# Tuning a minibinder against a HIRAN domain-containing protein

The target is a HIRAN domain-containing protein from Thiomicrospira sp. WB1, possibly a single domain of it. Its binding site is largely helical, rich in aromatic residues and arginines, and bordered by loops.

Target sequence: MWPFARTHRPNRQVFPVRGTVFYQAQRAWEAGWLPPEVPLLLIREPTNAYDPHAVQVWLLRPRVLLGYVPRELAPVVGWQLRHHQIQTCQLDHTLGLTRPGLRCRLQTNDSWQTTWVRRFWSFYQAWSKWRHPIRCRDRQPH

Starting minibinder, 80 residues: QMSPEEFLEEMKQGFRESDDPNAREMARQMDKRSDDELVARMRRAAAVKSREEAEAELAADGNPKLNQLFEMALFPRFDQ

Every structure and binding effect described here is a computational prediction, not a measurement. Each variant adds mutations to the working design, the best binder so far. Mutations always refer to the binder.

## p.Asn22Leu and p.Pro76Tyr

Problem: Do these mutations impair predicted binding to the target?

Solution: Yes, predicted binding is severely impaired. Beforehand, binder Asn22 grazes target Trp112, and binder Pro76, in helix 5, rests against target Arg82. The variant has no reliable pose, so new contacts cannot be read. Tyrosine may be too bulky here, but either mutation could be responsible.

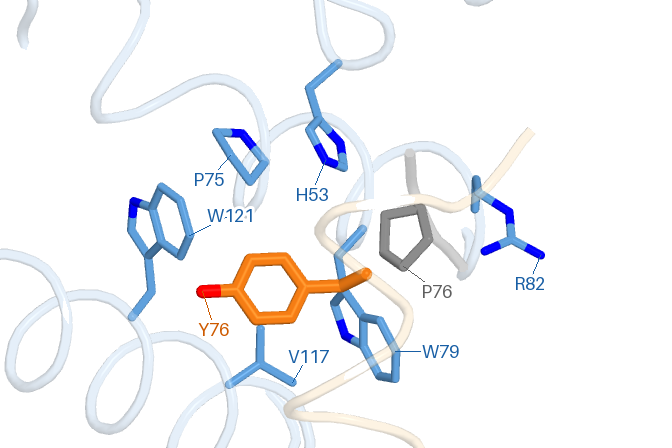
The p.Pro76Tyr site, with the old side chain gray, the new one orange, and target residues including Trp79, Arg82 and Trp121 blue. Here and below, any dashes link polar atoms that lie close in one sampled model; only those that persist from model to model count as bonds in the text.

## p.Gln1Glu and p.Ala46Ile

Problem: What happens to binding if we go with this pair?

Solution: It is predicted to stay roughly unchanged, so the working design stands. In binder helix 3, Ile46 keeps alanine's contact with target Tyr124 and also reaches Phe123 and Trp127. However, binder position 1 loosens against target Trp130, and hydrogen bonds to target Trp112 and Trp121 disappear elsewhere. The gains and losses may cancel.

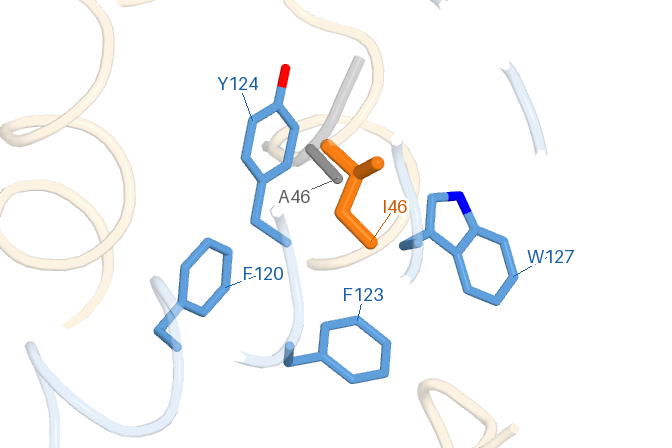
The p.Ala46Ile site near target Phe123, Tyr124 and Trp127, with the old binder laid onto the new pose.

## p.Ala47Leu and p.Ala73Glu

Problem: Are these mutations expected to make the binder stickier?

Solution: No, it is predicted to be far less sticky, with no dependable placement on the target. Binder Ala47 has no steady contact, whereas binder Ala73 sits against target Phe120 and hydrogen-bonds through its backbone to target Trp121. Burying a carboxylate among those rings is plausibly costly, though leucine may also contribute.

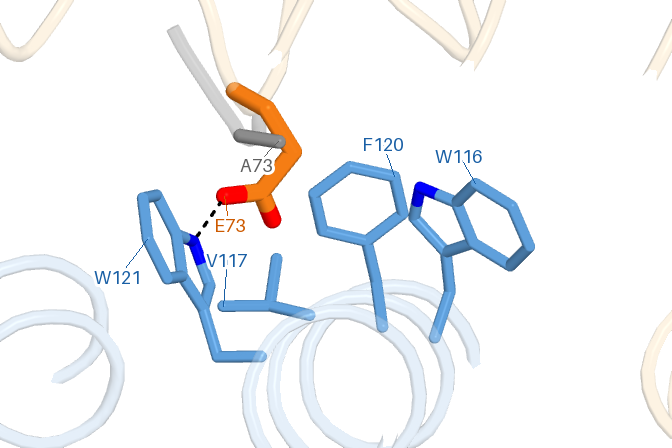
The p.Ala73Glu site with target Trp116, Val117, Phe120 and Trp121.

## p.Gly14Glu and p.Phe15Leu

Problem: Would this variant be expected to bind less well than the working design?

Solution: Yes, weaker binding is predicted. In binder helix 1, Glu14 forms a salt bridge with target Arg119, where glycine only skims target Trp2 and Phe4. But binder Phe15 lies against target Phe4, Trp112 and Trp116, and leucine retains only Trp112. Losing the broad aromatic ring probably outweighs the new charge pair.

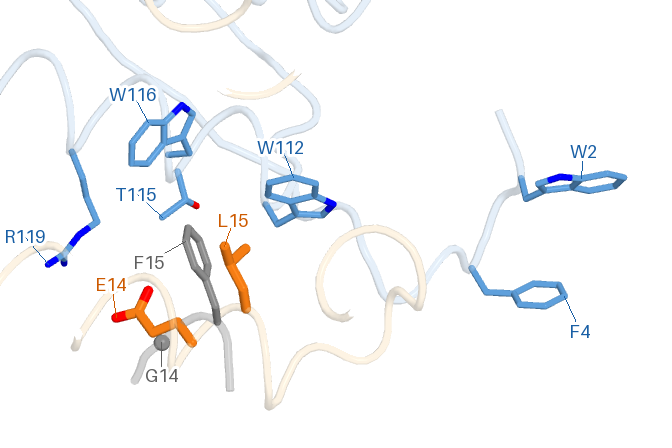
The p.Phe15Leu and p.Gly14Glu sites with target Phe4, Trp112, Trp116 and Arg119.

## p.Glu10Tyr and p.Ala47Met

Problem: Relative to the working design, would this pair be expected to raise or lower binding?

Solution: It is expected to lower it sharply, and no trustworthy pose emerges. Binder Glu10 leans on target Trp2 and makes a salt bridge with target Arg119, which neutral tyrosine cannot replace. Binder position 47 also grows large again, so lost charge and added bulk are both suspects.

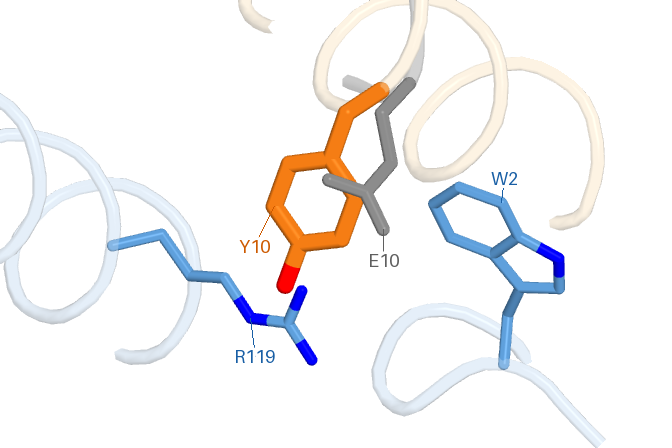
The p.Glu10Tyr site near target Trp2 and Arg119, with the variant laid onto the earlier pose.

## p.Phe7Glu and p.Glu10Leu

Problem: If the working design acquires these mutations, which direction does binding move?

Solution: Downward, by prediction. Binder Phe7, in helix 1, nestles among target Trp116, Arg119, Phe120 and Phe123. Glutamate there pairs with Arg119 and still touches Phe123, but gives up the other rings. Binder Leu10 merely rests against target Arg119, and the pose shifts. Relocating the salt bridge apparently cannot repay the lost aromatic packing.

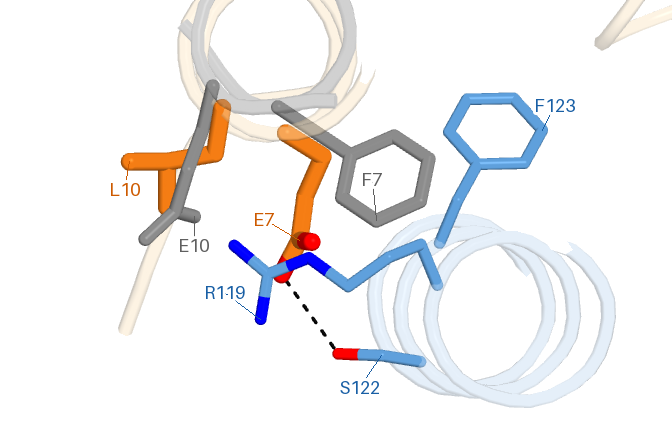
The p.Phe7Glu and p.Glu10Leu sites near target Arg119 and Phe123, with the old binder laid onto the new pose.

## p.Gly14Phe and p.Ser18Ile

Problem: Does this pair impair predicted binding?

Solution: Yes, computed binding is greatly impaired, and the binder finds no convincing position. Binder Gly14 lies close to target Trp2 and Phe4, while binder loop residue Ser18 hydrogen-bonds to the backbone of that Phe4. Isoleucine has no hydroxyl to offer, and both larger side chains may crowd the target's N-terminal loop.

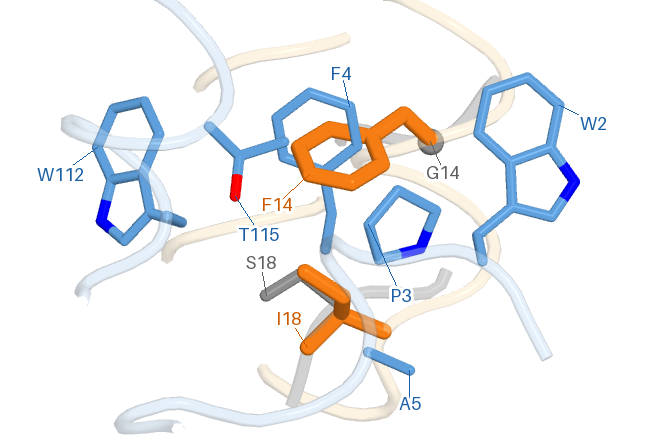
The p.Gly14Phe and p.Ser18Ile sites near target Trp2, Phe4 and Trp112, with the variant laid onto the earlier pose.

## p.Met2Phe and p.Glu10Asn

Problem: What happens to binding with these mutations?

Solution: Predicted binding gets weaker. Binder position 2, in the opening loop, trades target Phe123 for the much smaller Ala126. Binder Asn10 keeps contact with target Trp2 but, being uncharged, loses the salt bridge to target Arg119. Either change could explain the decline.

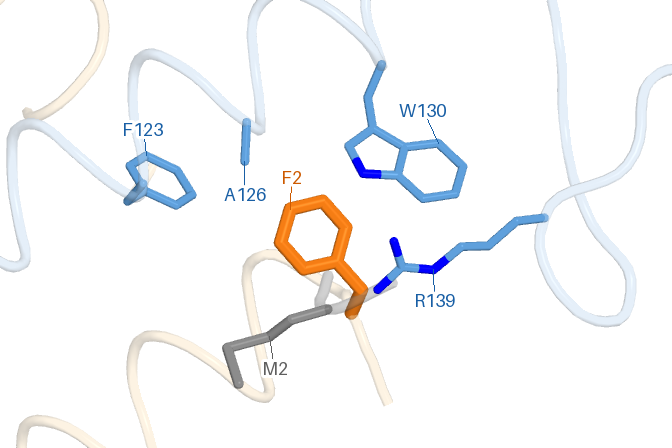
The p.Met2Phe site with target Phe123, Ala126 and Trp130.

## p.Ala23Tyr and p.Arg43His

Problem: Is the binder predicted to be stickier with this pair?

Solution: No, it is modelled as less sticky. In binder helix 2, Tyr23 keeps alanine's contact with target Trp112 and adds packing and a hydrogen bond to target Phe4. Meanwhile, binder Ser18 loses its own hold on Phe4, and binder Phe15 leaves target Trp116. Binder His43 touches target Trp127, as arginine does. Tyrosine may therefore gain its contacts at its neighbours' expense.

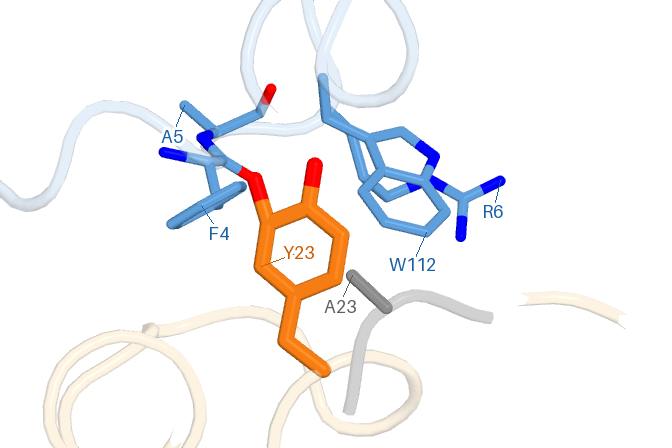
The p.Ala23Tyr site with target Phe4, Ala5, Arg6 and Trp112.

## p.Pro4Met and p.Pro76Val

Problem: Is this variant expected to bind the target less well than the working design?

Solution: No, better binding is predicted, and both mutations enter the working design. Binder Met4 meets target Phe123 and Trp127, just as proline does. Binder Val76 leaves target Arg82 for a hydrophobic patch of Pro75, Val117, Phe120 and Trp121, and its backbone hydrogen-bonds to target His53. Compact valine plausibly fits where tyrosine may not, although methionine's share cannot be separated.

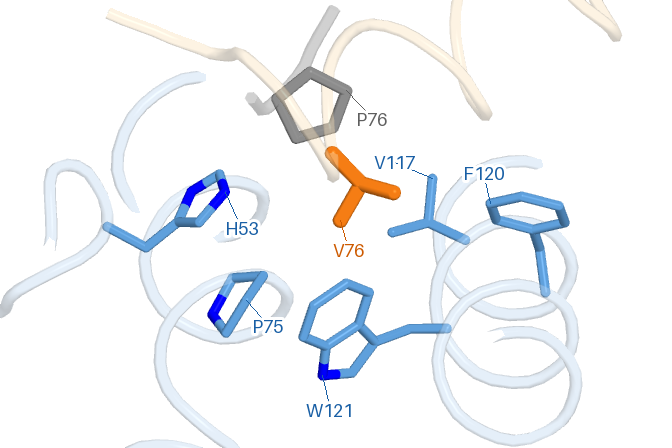
The p.Pro76Val site near target His53, Val117 and Trp121, with the old binder laid onto the new pose.

## p.Ser3Arg and p.Glu17His

Problem: Are these mutations expected to raise or lower binding relative to the new working design?

Solution: Lower it, according to the prediction. Binder position 3 only brushes target Phe123 before and after, and binder position 17 has no steady partner either way. The pose shifts, and binder Phe7 loses target Trp116, but the mutated residues' own contacts do not explain why.

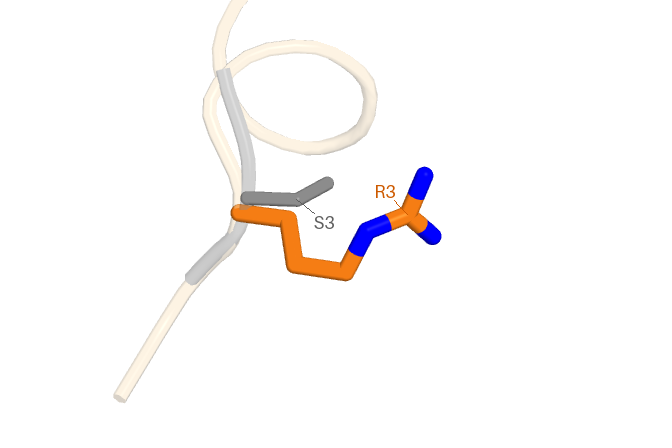
The p.Ser3Arg site, with the old binder laid onto the new pose and no target residue near enough to draw.

## p.Ser3Ala and p.Ala23Lys

Problem: Suppose the working design acquires this pair. Which way does binding move?

Solution: Steeply downward in the prediction, with no credible pose. Binder Ser3 hardly engages the target, but binder Ala23 sits directly against target Trp112. A long, positive lysine may be cramped there or repelled by nearby target Arg6. Together with the tyrosine variant, this suggests that position 23 prefers a small residue.

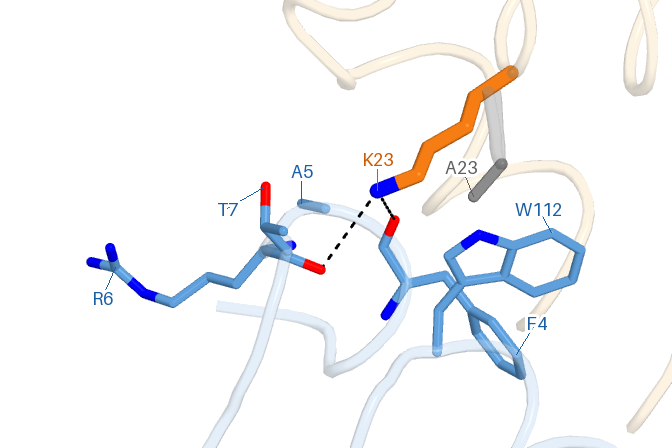
The p.Ala23Lys site with target Phe4, Arg6 and Trp112.

## p.Met2Leu and p.Ala46Gly

Problem: Is predicted binding impaired by these mutations?

Solution: Yes, modelled binding is impaired, and the binder adopts a different pose. Binder Ala46 rests on target Trp127, whereas glycine only skims target Trp116 and Arg119. Binder position 2 moves from the edge of target Phe123 to target His83. Glycine removes a packing methyl group and may loosen helix 3, which could contribute to the rearrangement.

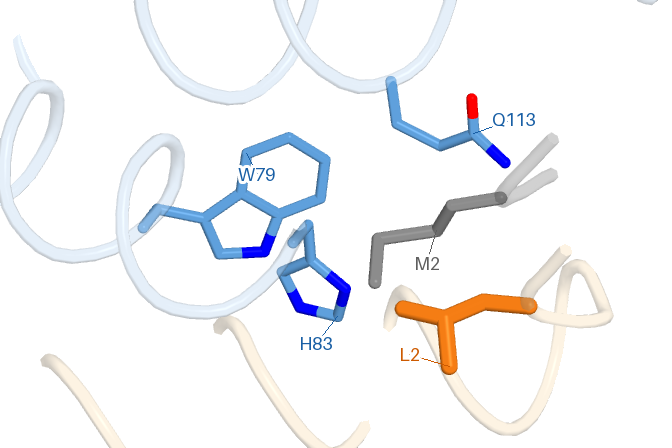
The p.Met2Leu site near target Trp79, His83 and Gln113, with the old binder laid onto the new pose.

## p.Asn22Asp and p.Ala47Ser

Problem: What becomes of binding if we choose this pair?

Solution: It is predicted to improve, and both mutations are carried forward. Where binder Asn22 only grazes target Trp112, aspartate settles against it and forms a hydrogen bond, as suits a carboxylate near an indole NH. Binder Ser47 comes lightly into contact with target Trp127 and Arg131, where alanine has no steady partner. Small polar groups seem to suit both positions better than the hydrophobic ones tried earlier.

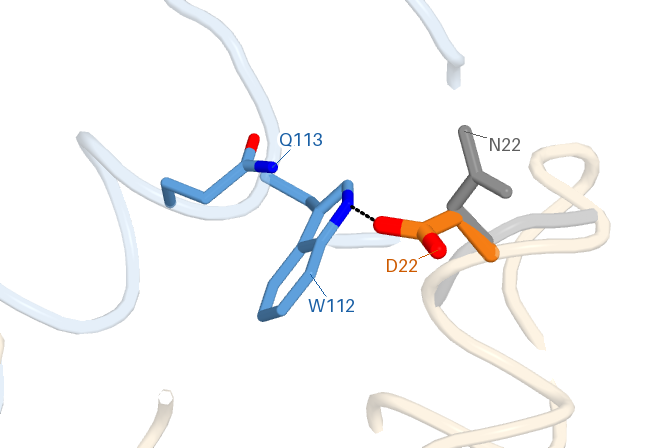
The p.Asn22Asp site with target Trp112 and Gln113.

## p.Ala73Met and p.Arg77Lys

Problem: Are these helix 5 mutations predicted to make the binder stickier?

Solution: No, it is computed to be less sticky. Binder Met73 keeps target Phe120 and adds Trp116. However, binder Arg77 hydrogen-bonds to target His53 and Tyr124 and lies against the tyrosine, while lysine scarcely reaches either. Arginine's flat guanidinium group probably suits that ring better, though methionine's bulk may also cost something.

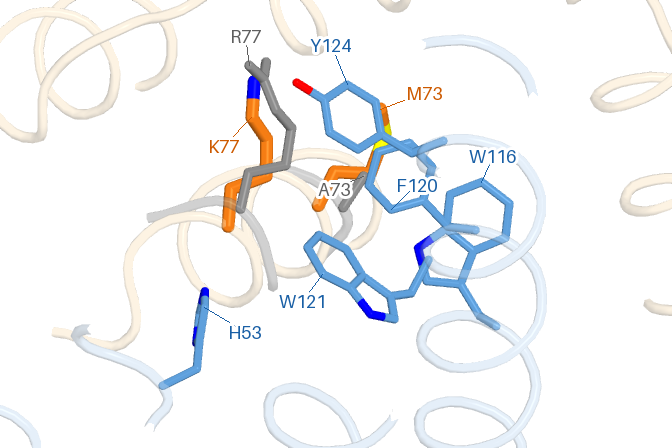
The p.Arg77Lys and p.Ala73Met sites with target His53, Trp116, Phe120 and Tyr124.

## p.Gly14Glu and p.Ala45Ile

Problem: Would one expect this variant to bind less well than the working design?

Solution: No, better binding is expected, and both mutations are kept. Binder Glu14 exchanges glycine's backbone hydrogen bond to target Trp2 for a salt bridge with target Arg119. Nearby, binder Asp19 gains a salt bridge with target Arg9. Binder position 45 has no steady contact before or after, so any effect of isoleucine is presumably indirect. Glu14 now sits beside an intact Phe15, suggesting that p.Phe15Leu explains the earlier loss, although the backgrounds differ.

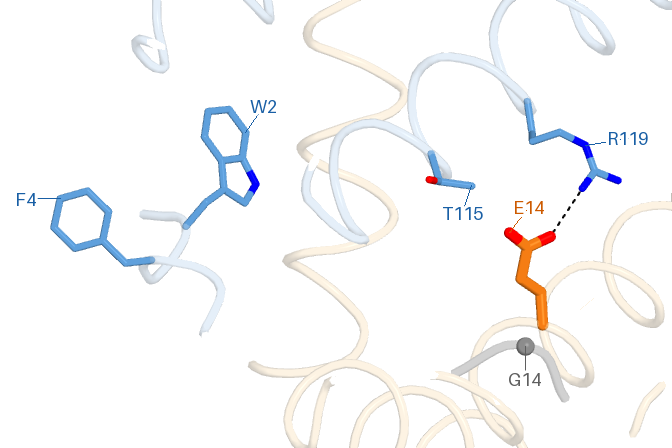
The p.Gly14Glu site with target Trp2, Phe4, Thr115 and Arg119.

## The final design

This last variant is the best overall, with far better predicted binding than the start. It carries p.Pro4Met, p.Gly14Glu, p.Asn22Asp, p.Ala45Ile, p.Ala47Ser and p.Pro76Val.

Final sequence: QMSMEEFLEEMKQEFRESDDPDAREMARQMDKRSDDELVARMRRIASVKSREEAEAELAADGNPKLNQLFEMALFVRFDQ

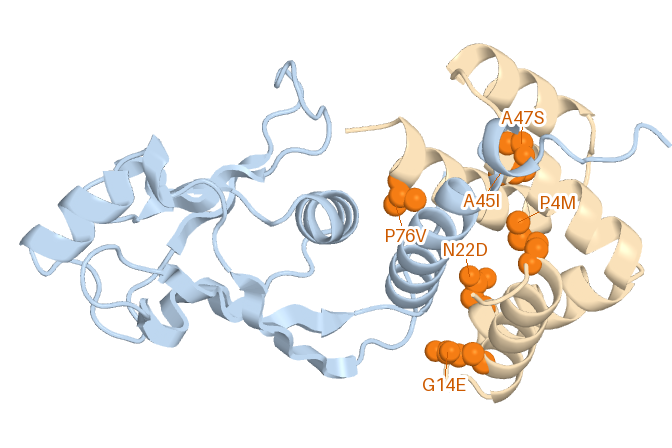
The whole final complex, with the target pale blue, the binder pale orange, and side chains that differ from the start as orange spheres.

## What this target wants from a binder

The predictions favor hydrophobic cover for the target's aromatic helix from Trp112 to Trp127. Binder Phe7 and Phe15 supply rings, supported by methionines at 4, 11, 42 and 72, while compact Val76 fits against target Val117 and Trp121.

Around that core, they favor matched polar partners: binder Glu10 and Glu14 for target Arg119, binder Asp19 for target Arg9, binder Asp22 for target Trp112, binder Ser47 for target Arg131, and binder Arg77 for target Tyr124.

On the binder, they disfavor removing the rings at 7 and 15, the charge at 10 or the arginine at 77. They also disfavor large side chains at 23, 47 and 73, aromatics at 14 and 76, and glycine at 46, where isoleucine is tolerated. Because every variant pairs its mutations, these single-position preferences remain inferences.